Recognition of CheW by a nanobody

The surface covered by this nanobody lies mainly along the strands of CheW, a chemotaxis protein from Alicyclobacillus, and extends onto a helix and nearby loops. It mixes isoleucine and valine side chains with polar and charged groups. All structures and effects described here come from computational prediction, not measurement, and real binding may differ.

Target sequence: MRMTTEQYVEVRANADSYAIPILEIHEIIRMQEITHIPNSRSCVLGVINLRGQIIPIVSLRERLGLPEEEVNKHTRIVVVNDHDSVIGMIVDSVHQVMSFEDIQPPPEDEHVTYLQGIGRKGDALVSILDVAKLMDN

Starting nanobody: QVQLQESGGGLVQPGGSLRLSCAASGTDERLLYMGWYRQAPGKERELVASILDDVLIKYAESVEGRFTISRDNVKNTLYLQMNSLKPEDTAMYYCRDNITGSWGQGTQVTVSS

Here is the predicted structure of the unmutated complex.
Amino acid sequence: MRMTTEQYVEVRANADSYAIPILEIHEIIRMQEITHIPNSRSCVLGVINLRGQIIPIVSLRERLGLPEEEVNKHTRIVVVNDHDSVIGMIVDSVHQVMSFEDIQPPPEDEHVTYLQGIGRKGDALVSILDVAKLMDN
Amino acid sequence: QVQLQESGGGLVQPGGSLRLSCAASGTDERLLYMGWYRQAPGKERELVASILDDVLIKYAESVEGRFTISRDNVKNTLYLQMNSLKPEDTAMYYCRDNITGSWGQGTQVTVSS
Repeated sequence: MRMTTEQYVEVRANADSYAIPILEIHEIIRMQEITHIPNSRSCVLGVINLRGQIIPIVSLRERLGLPEEEVNKHTRIVVVNDHDSVIGMIVDSVHQVMSFEDIQPPPEDEHVTYLQGIGRKGDALVSILDVAKLMDN
Repeated sequence: QVQLQESGGGLVQPGGSLRLSCAASGTDERLLYMGWYRQAPGKERELVASILDDVLIKYAESVEGRFTISRDNVKNTLYLQMNSLKPEDTAMYYCRDNITGSWGQGTQVTVSS
């Protein structure tokens, strides 16, 4: 059995788990008040001020077409790299750090452009998010 | 390159306490995923505690309830508070940047019976 050397942070949206490559994560913070931007692109909710840096905030639920949920004590913003800047992605919870036994290509489906792969650990399959494509519509 | 320096080890009697520190230098970046590991003589190095940023903490079963991992982001320092120490906690303790794989030099903890 071979484990990949890459590490991922498992996050939740609704009943499903997703993985984010740990090297793409800048930091993980609690929810903050979001300054909402009306008429923004569909997935962008607004911005936050993180130590003087204005960071756009997207919702993983909204990107996946899921209904929104009320913020609770488990809700987190995962701050991820997007080229030369950072974005914040709201997730329902952060679950663990994990590695995969193997990684398969994403499905050939025009509706799943935001995935870079499917990771396998035992019987579990976990979708690996493509951070660069999270902002694409 | 990140450099890690542990301190706070020493000799302590069973039931005693120690606080280990790991100072990070050579970077201005946050060290997102850090851990404390230990290696007793004749044994493999094992995880004691890990922390992802300041939101996800894991402990080895053998130390849960007795040890507390924490960090100071201003000082860029990782801590391990060790209470109710037992002879089986005797080991060289190492700090690790779990992303880059960088290790500190270690600090010896000896719990004498």

Residues are numbered sequentially along each chain, not by an antibody convention. The starting nanobody is the first working design, and each new design is made from the working design and compared with it.

The first design combines L52G, L56I and K58R in CDR2, and predicted binding is greatly reduced. Binder L52 originally rests against target V9, I28 and V97, and L56 against target H95 and Q96, while K58 has no steady partner. The variant cannot be placed reliably. Glycine probably leaves the nonpolar strand surface uncovered, although its effect is not isolated.

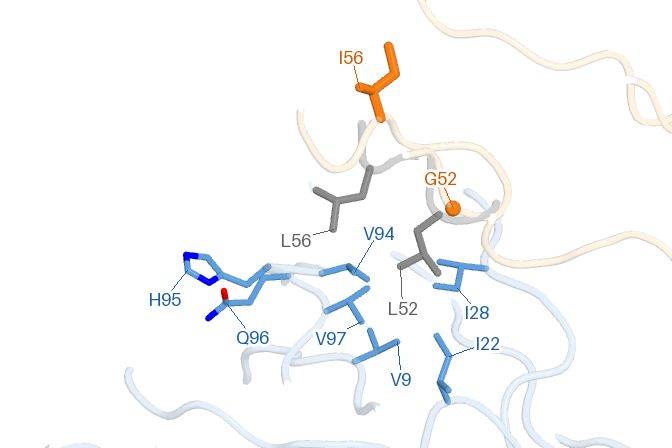
L52G and L56I laid onto the earlier pose near target V9, I28, H95 and V97, with old side chains gray, new ones orange and target residues blue. Only one of the repeated predictions is pictured each time, with dashes for its possible hydrogen bonds; the text goes by what most predictions agree on, which may be fewer bonds.

R30H, D53Y and N98Y, one in each CDR, are predicted to weaken binding sharply. In the working design, binder R30 forms a salt bridge with target E27, D53 hydrogen-bonds to the backbone of target I28, and the N98 backbone bonds to target Q7. No dependable pose emerges for the variant. Mostly neutral histidine and two bulky tyrosines may be poor replacements at these polar contacts.

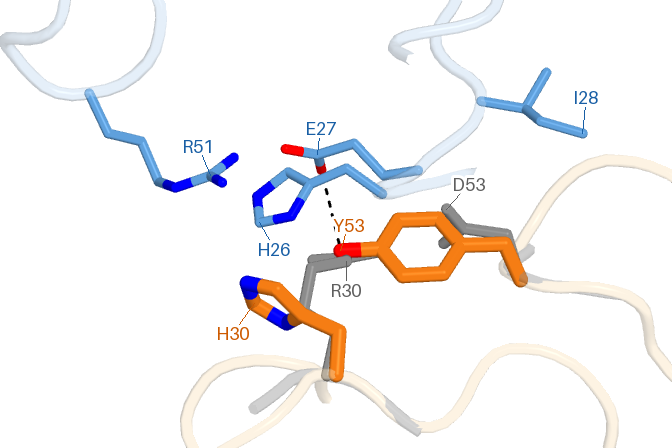
R30H and D53Y beside target E27, I28 and R51.

The design with D28T, I99V and T100S is expected to enhance affinity. In CDR3, the smaller V99 meets target I22 on the helix, as isoleucine does. Binder positions 28 and 100 make no steady contact before or after, so the contacts do not explain the gain. All three substitutions enter the working design.

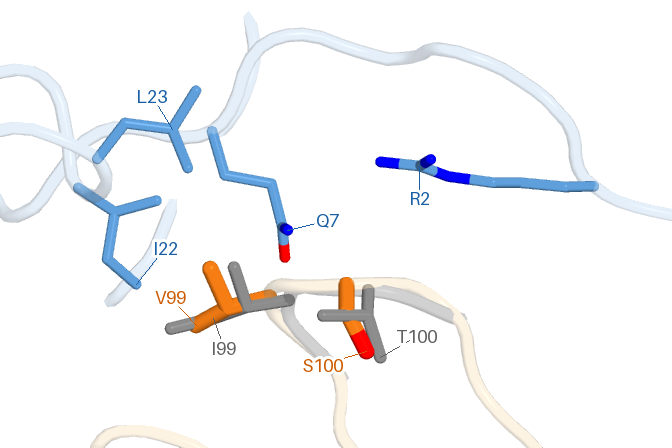
I99V and T100S near target Q7, I22 and L23.

With N98I and S100T, predicted binding is reduced. The backbone hydrogen bond from binder N98 to target Q7 gives way to a glancing contact, and binder Y33 also loses touch with Q7. Position 100 still has no steady partner. Since isoleucine has the same backbone groups, its branched side chain may act by shifting the loop.

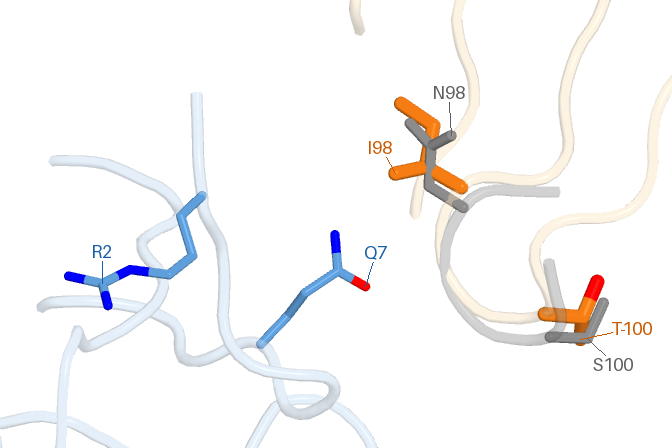
N98I and S100T with target R2 and Q7.

Y33F with L52P is strongly disfavored by the calculation. Binder Y33 lies against target Q7, I22 and V97, sharing the last with L52, but the variant has no well-defined placement. Proline restricts the backbone and could distort CDR2, while phenylalanine removes a hydroxyl from CDR1. Either could contribute.

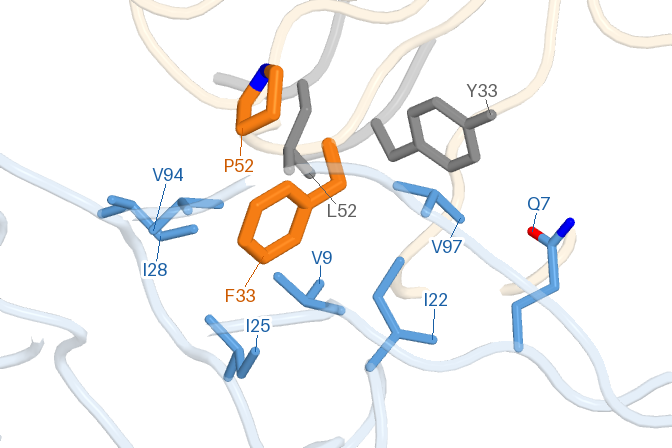
Y33F and L52P among target V9, I22, I28 and V97.

E29R and V55I together are predicted to strengthen binding. Binder V55 touches target I28, and isoleucine, one carbon larger, keeps that contact while reaching target V94. Fuller nonpolar packing is a plausible cause, though the charge reversal at binder position 29 could matter even without a steady contact. Both substitutions are carried forward.

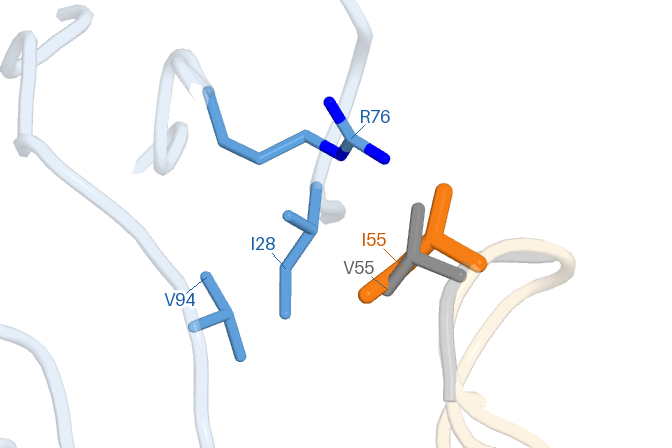
V55I beside target I28, R76 and V94.

Combining L32I, D53N and L56F is expected to reduce affinity substantially. Binder I32 keeps target I22 and I25 but loses E27, while N53 preserves the bond to the target I28 backbone. F56 only grazes target H95, where leucine covers H95 and Q96, and binder I55 leaves target V94. Poorer strand packing may outweigh the gains elsewhere, which include a renewed salt bridge from binder R30 to target E27.

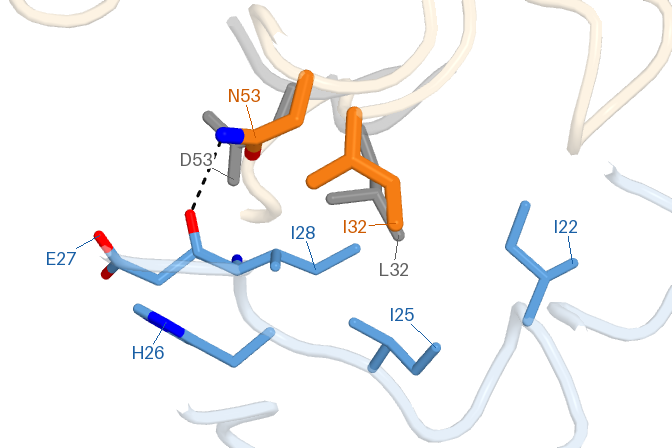
L32I and D53N along target I22, I25, E27 and I28.

For Y33L, D53Y and L56Y, predicted binding falls steeply. The original residues cover target I22 and V97, bond to the target I28 backbone and rest on target H95 and Q96, respectively. The new pose is too uncertain to interpret, but removing a ring from CDR1 while adding two to CDR2 may spoil the fit.

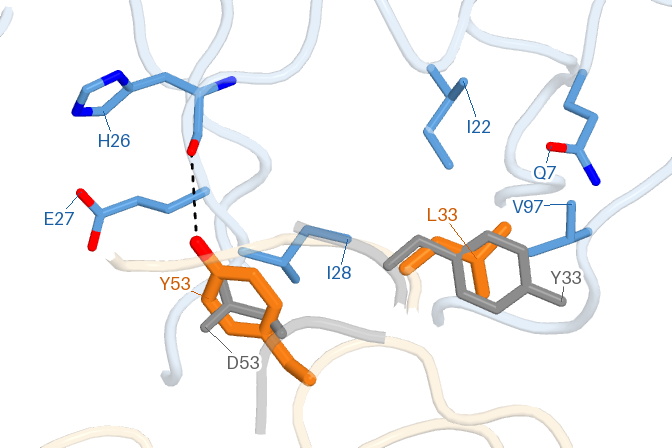
Y33L and D53Y near target I22, E27, I28 and V97.

The calculation heavily disfavors Y33A with D53E. Binder A33 scarcely reaches target I22 and no longer covers V97. E53 keeps the backbone hydrogen bond and lies against target E27 and I28, while binder N98 loses its bond to target Q7. The space vacated by the tyrosine ring is a likely cost, although the longer acid may share responsibility.

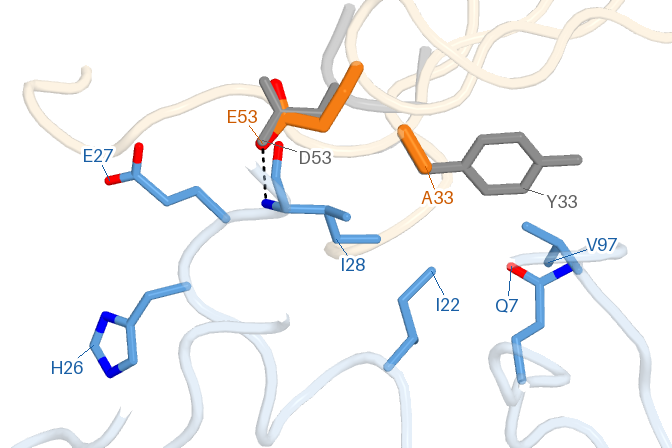
Y33A and D53E with target Q7, I22, E27, I28 and V97.

L32W, L52M and L56Y are predicted to weaken binding. Binder W32 extends leucine's contacts to target V9 and I28 and hydrogen-bonds to the target I25 backbone. However, M52 retains only target V9, Y56 retains only target Q96, and the bond from binder N98 to target Q7 disappears. A broader contact at one position apparently fails to repay the losses at others.

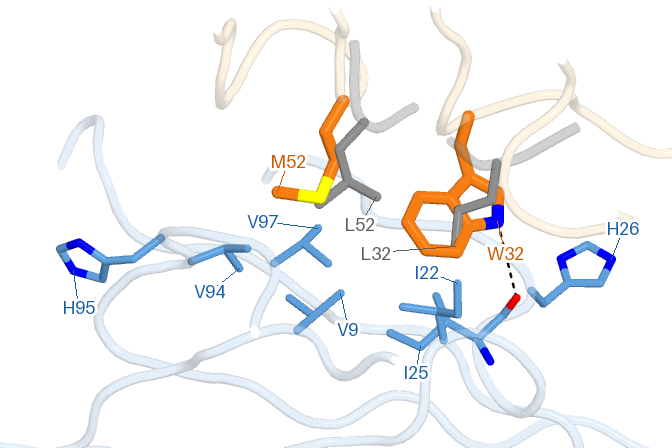
L32W and L52M among target V9, I22, I25 and V97.

With L32S, L52F and V99I, predicted binding is essentially unchanged. Binder S32 trades nonpolar packing for a hydrogen bond to the target H26 backbone. F52 leaves target V9 and V97, keeps I28 and takes over I22 and I25, so its ring may compensate for the missing leucine at position 32. Binder I99 still meets target I22. The working design stays as it is.

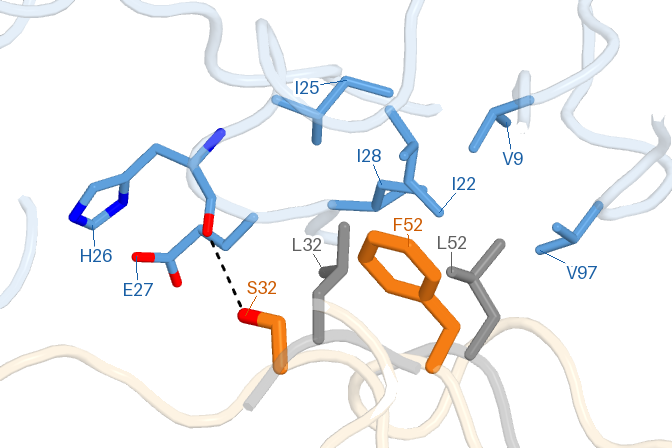
L32S and L52F near target I22, I25, H26 and I28.

R30Y paired with N98W is expected to reduce affinity greatly. Binder R30 lies against target E27 and the N98 backbone bonds to target Q7, whereas the variant finds no reliable position. Losing a positive charge beside the glutamate may be costly, as may the bulk of tryptophan in CDR3.

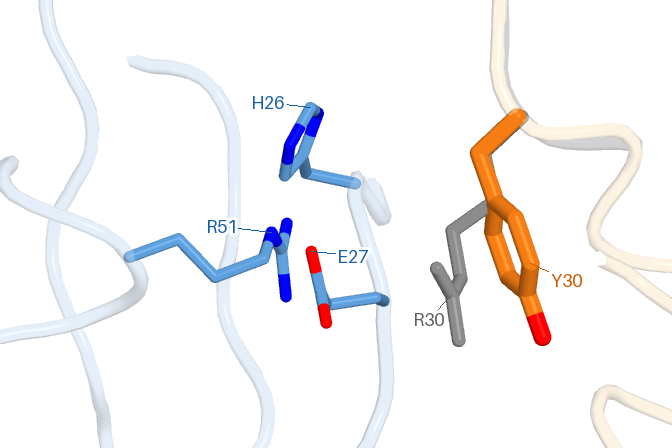
R30Y beside target H26, E27 and R51.

The design carrying R30M and Y33F shows a large drop in predicted binding. Binder M30 still touches target E27 and F33 still covers target I22 and V97, though binder L32 loses E27. These small changes explain little. The arginine's charge, the tyrosine's hydroxyl or both may matter more than the packing suggests.

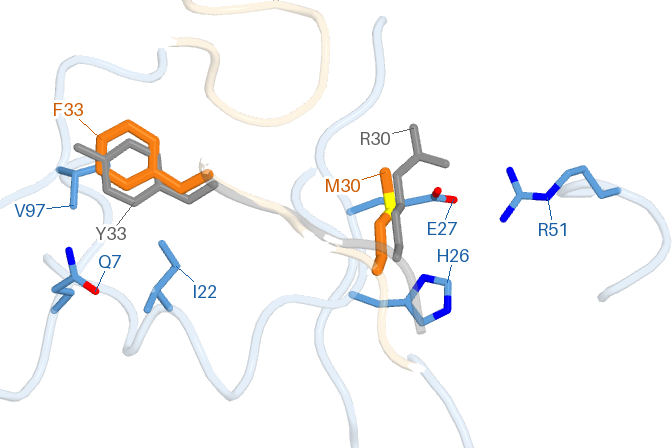
R30M and Y33F with target I22, E27, R51 and V97.

D53R and I55R are predicted to weaken binding severely. Binder D53 bonds to the target I28 backbone despite the like charge of nearby E27, and I55 rests on target I28 and V94. Reversing the charge could in principle relieve repulsion, but no credible pose results. Two long, charged side chains probably fit poorly where a short acid and a hydrocarbon sit.

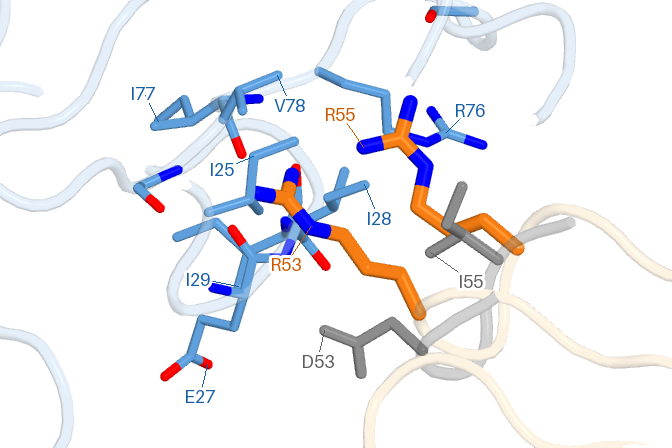
D53R and I55R laid onto the earlier pose near target E27, I28 and R76.

L52V with L56G is strongly disfavored by the calculation. Binder V52 keeps target V97 but no longer reaches V9 or I28, and G56 gives up target H95 and Q96. Binder R30 regains its salt bridge with target E27, which seems insufficient to offset the thinner cover over the strands.

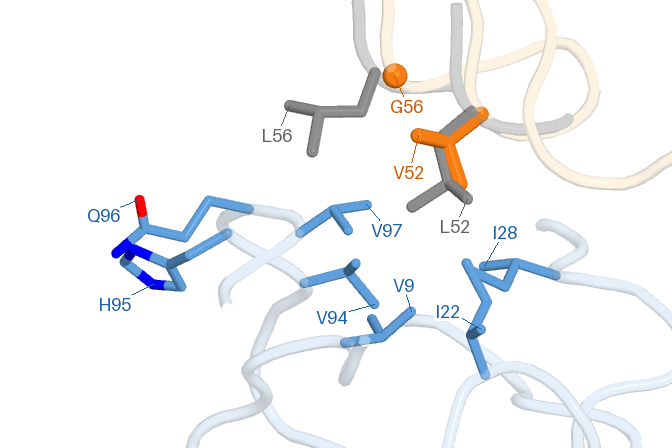
L52V and L56G over target V9, I28, H95, Q96 and V97.

With L32F and I57S, predicted binding is improved. Binder F32 retains target I22, I25 and E27 and adds H26, while position 57 has no steady contact in either form. Binder R30 forms its salt bridge with target E27 and D53 settles against target I28, although L52 loses target V9 and L56 loses target Q96. The flat ring may suit this stretch of surface, but the two substitutions are not tested separately. Both are kept.

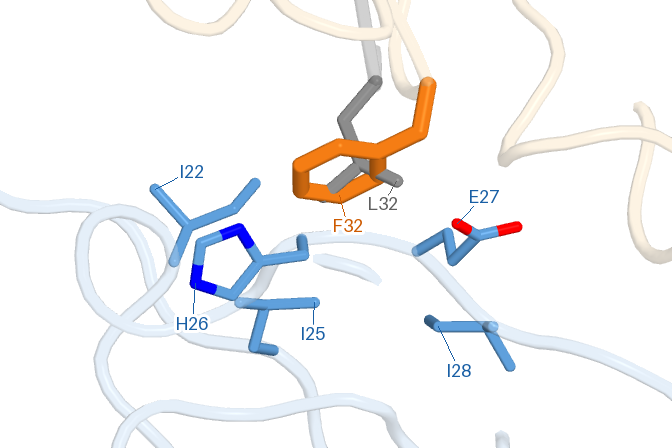
L32F against target I22, I25, H26, E27 and I28.

This design is the best overall, with predicted binding much improved over the start. It carries D28T, E29R, L32F, V55I, I57S, I99V and T100S. In its confidently modelled interface, binder D54 also makes a salt bridge and a backbone hydrogen bond with the target's own R30, and binder I55 lies against target I28, R30 and R76.

Final nanobody: QVQLQESGGGLVQPGGSLRLSCAASGTTRRLFYMGWYRQAPGKERELVASILDDILSKYAESVEGRFTISRDNVKNTLYLQMNSLKPEDTAMYYCRDNVSGSWGQGTQVTVSS

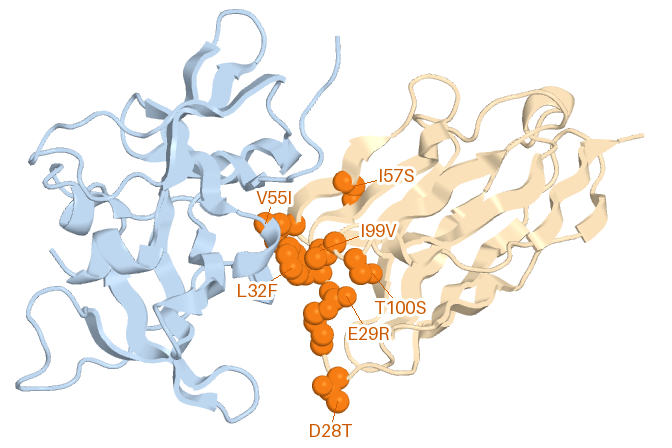
The final complex, with CheW pale blue, the nanobody pale orange and side chains that differ from the start as orange spheres.

The predictions favor a binder that covers target I22, I25, I28 and V97 with sizeable nonpolar or aromatic side chains: phenylalanine at binder position 32, tyrosine at 33, leucine at 52, isoleucine at 55 and valine or isoleucine at 99, with leucine at 56 over target H95. Around this patch they favor keeping binder R30 beside target E27, D53 at the target I28 backbone, D54 beside target R30 and N98 at target Q7. They disfavor combinations that shrink binder positions 33 or 52, remove the charge at 30, replace the aspartate at 53 or the leucine at 56, or put a bulky hydrophobic residue at 98. Because every design changes several residues at once, each single-position preference remains an inference.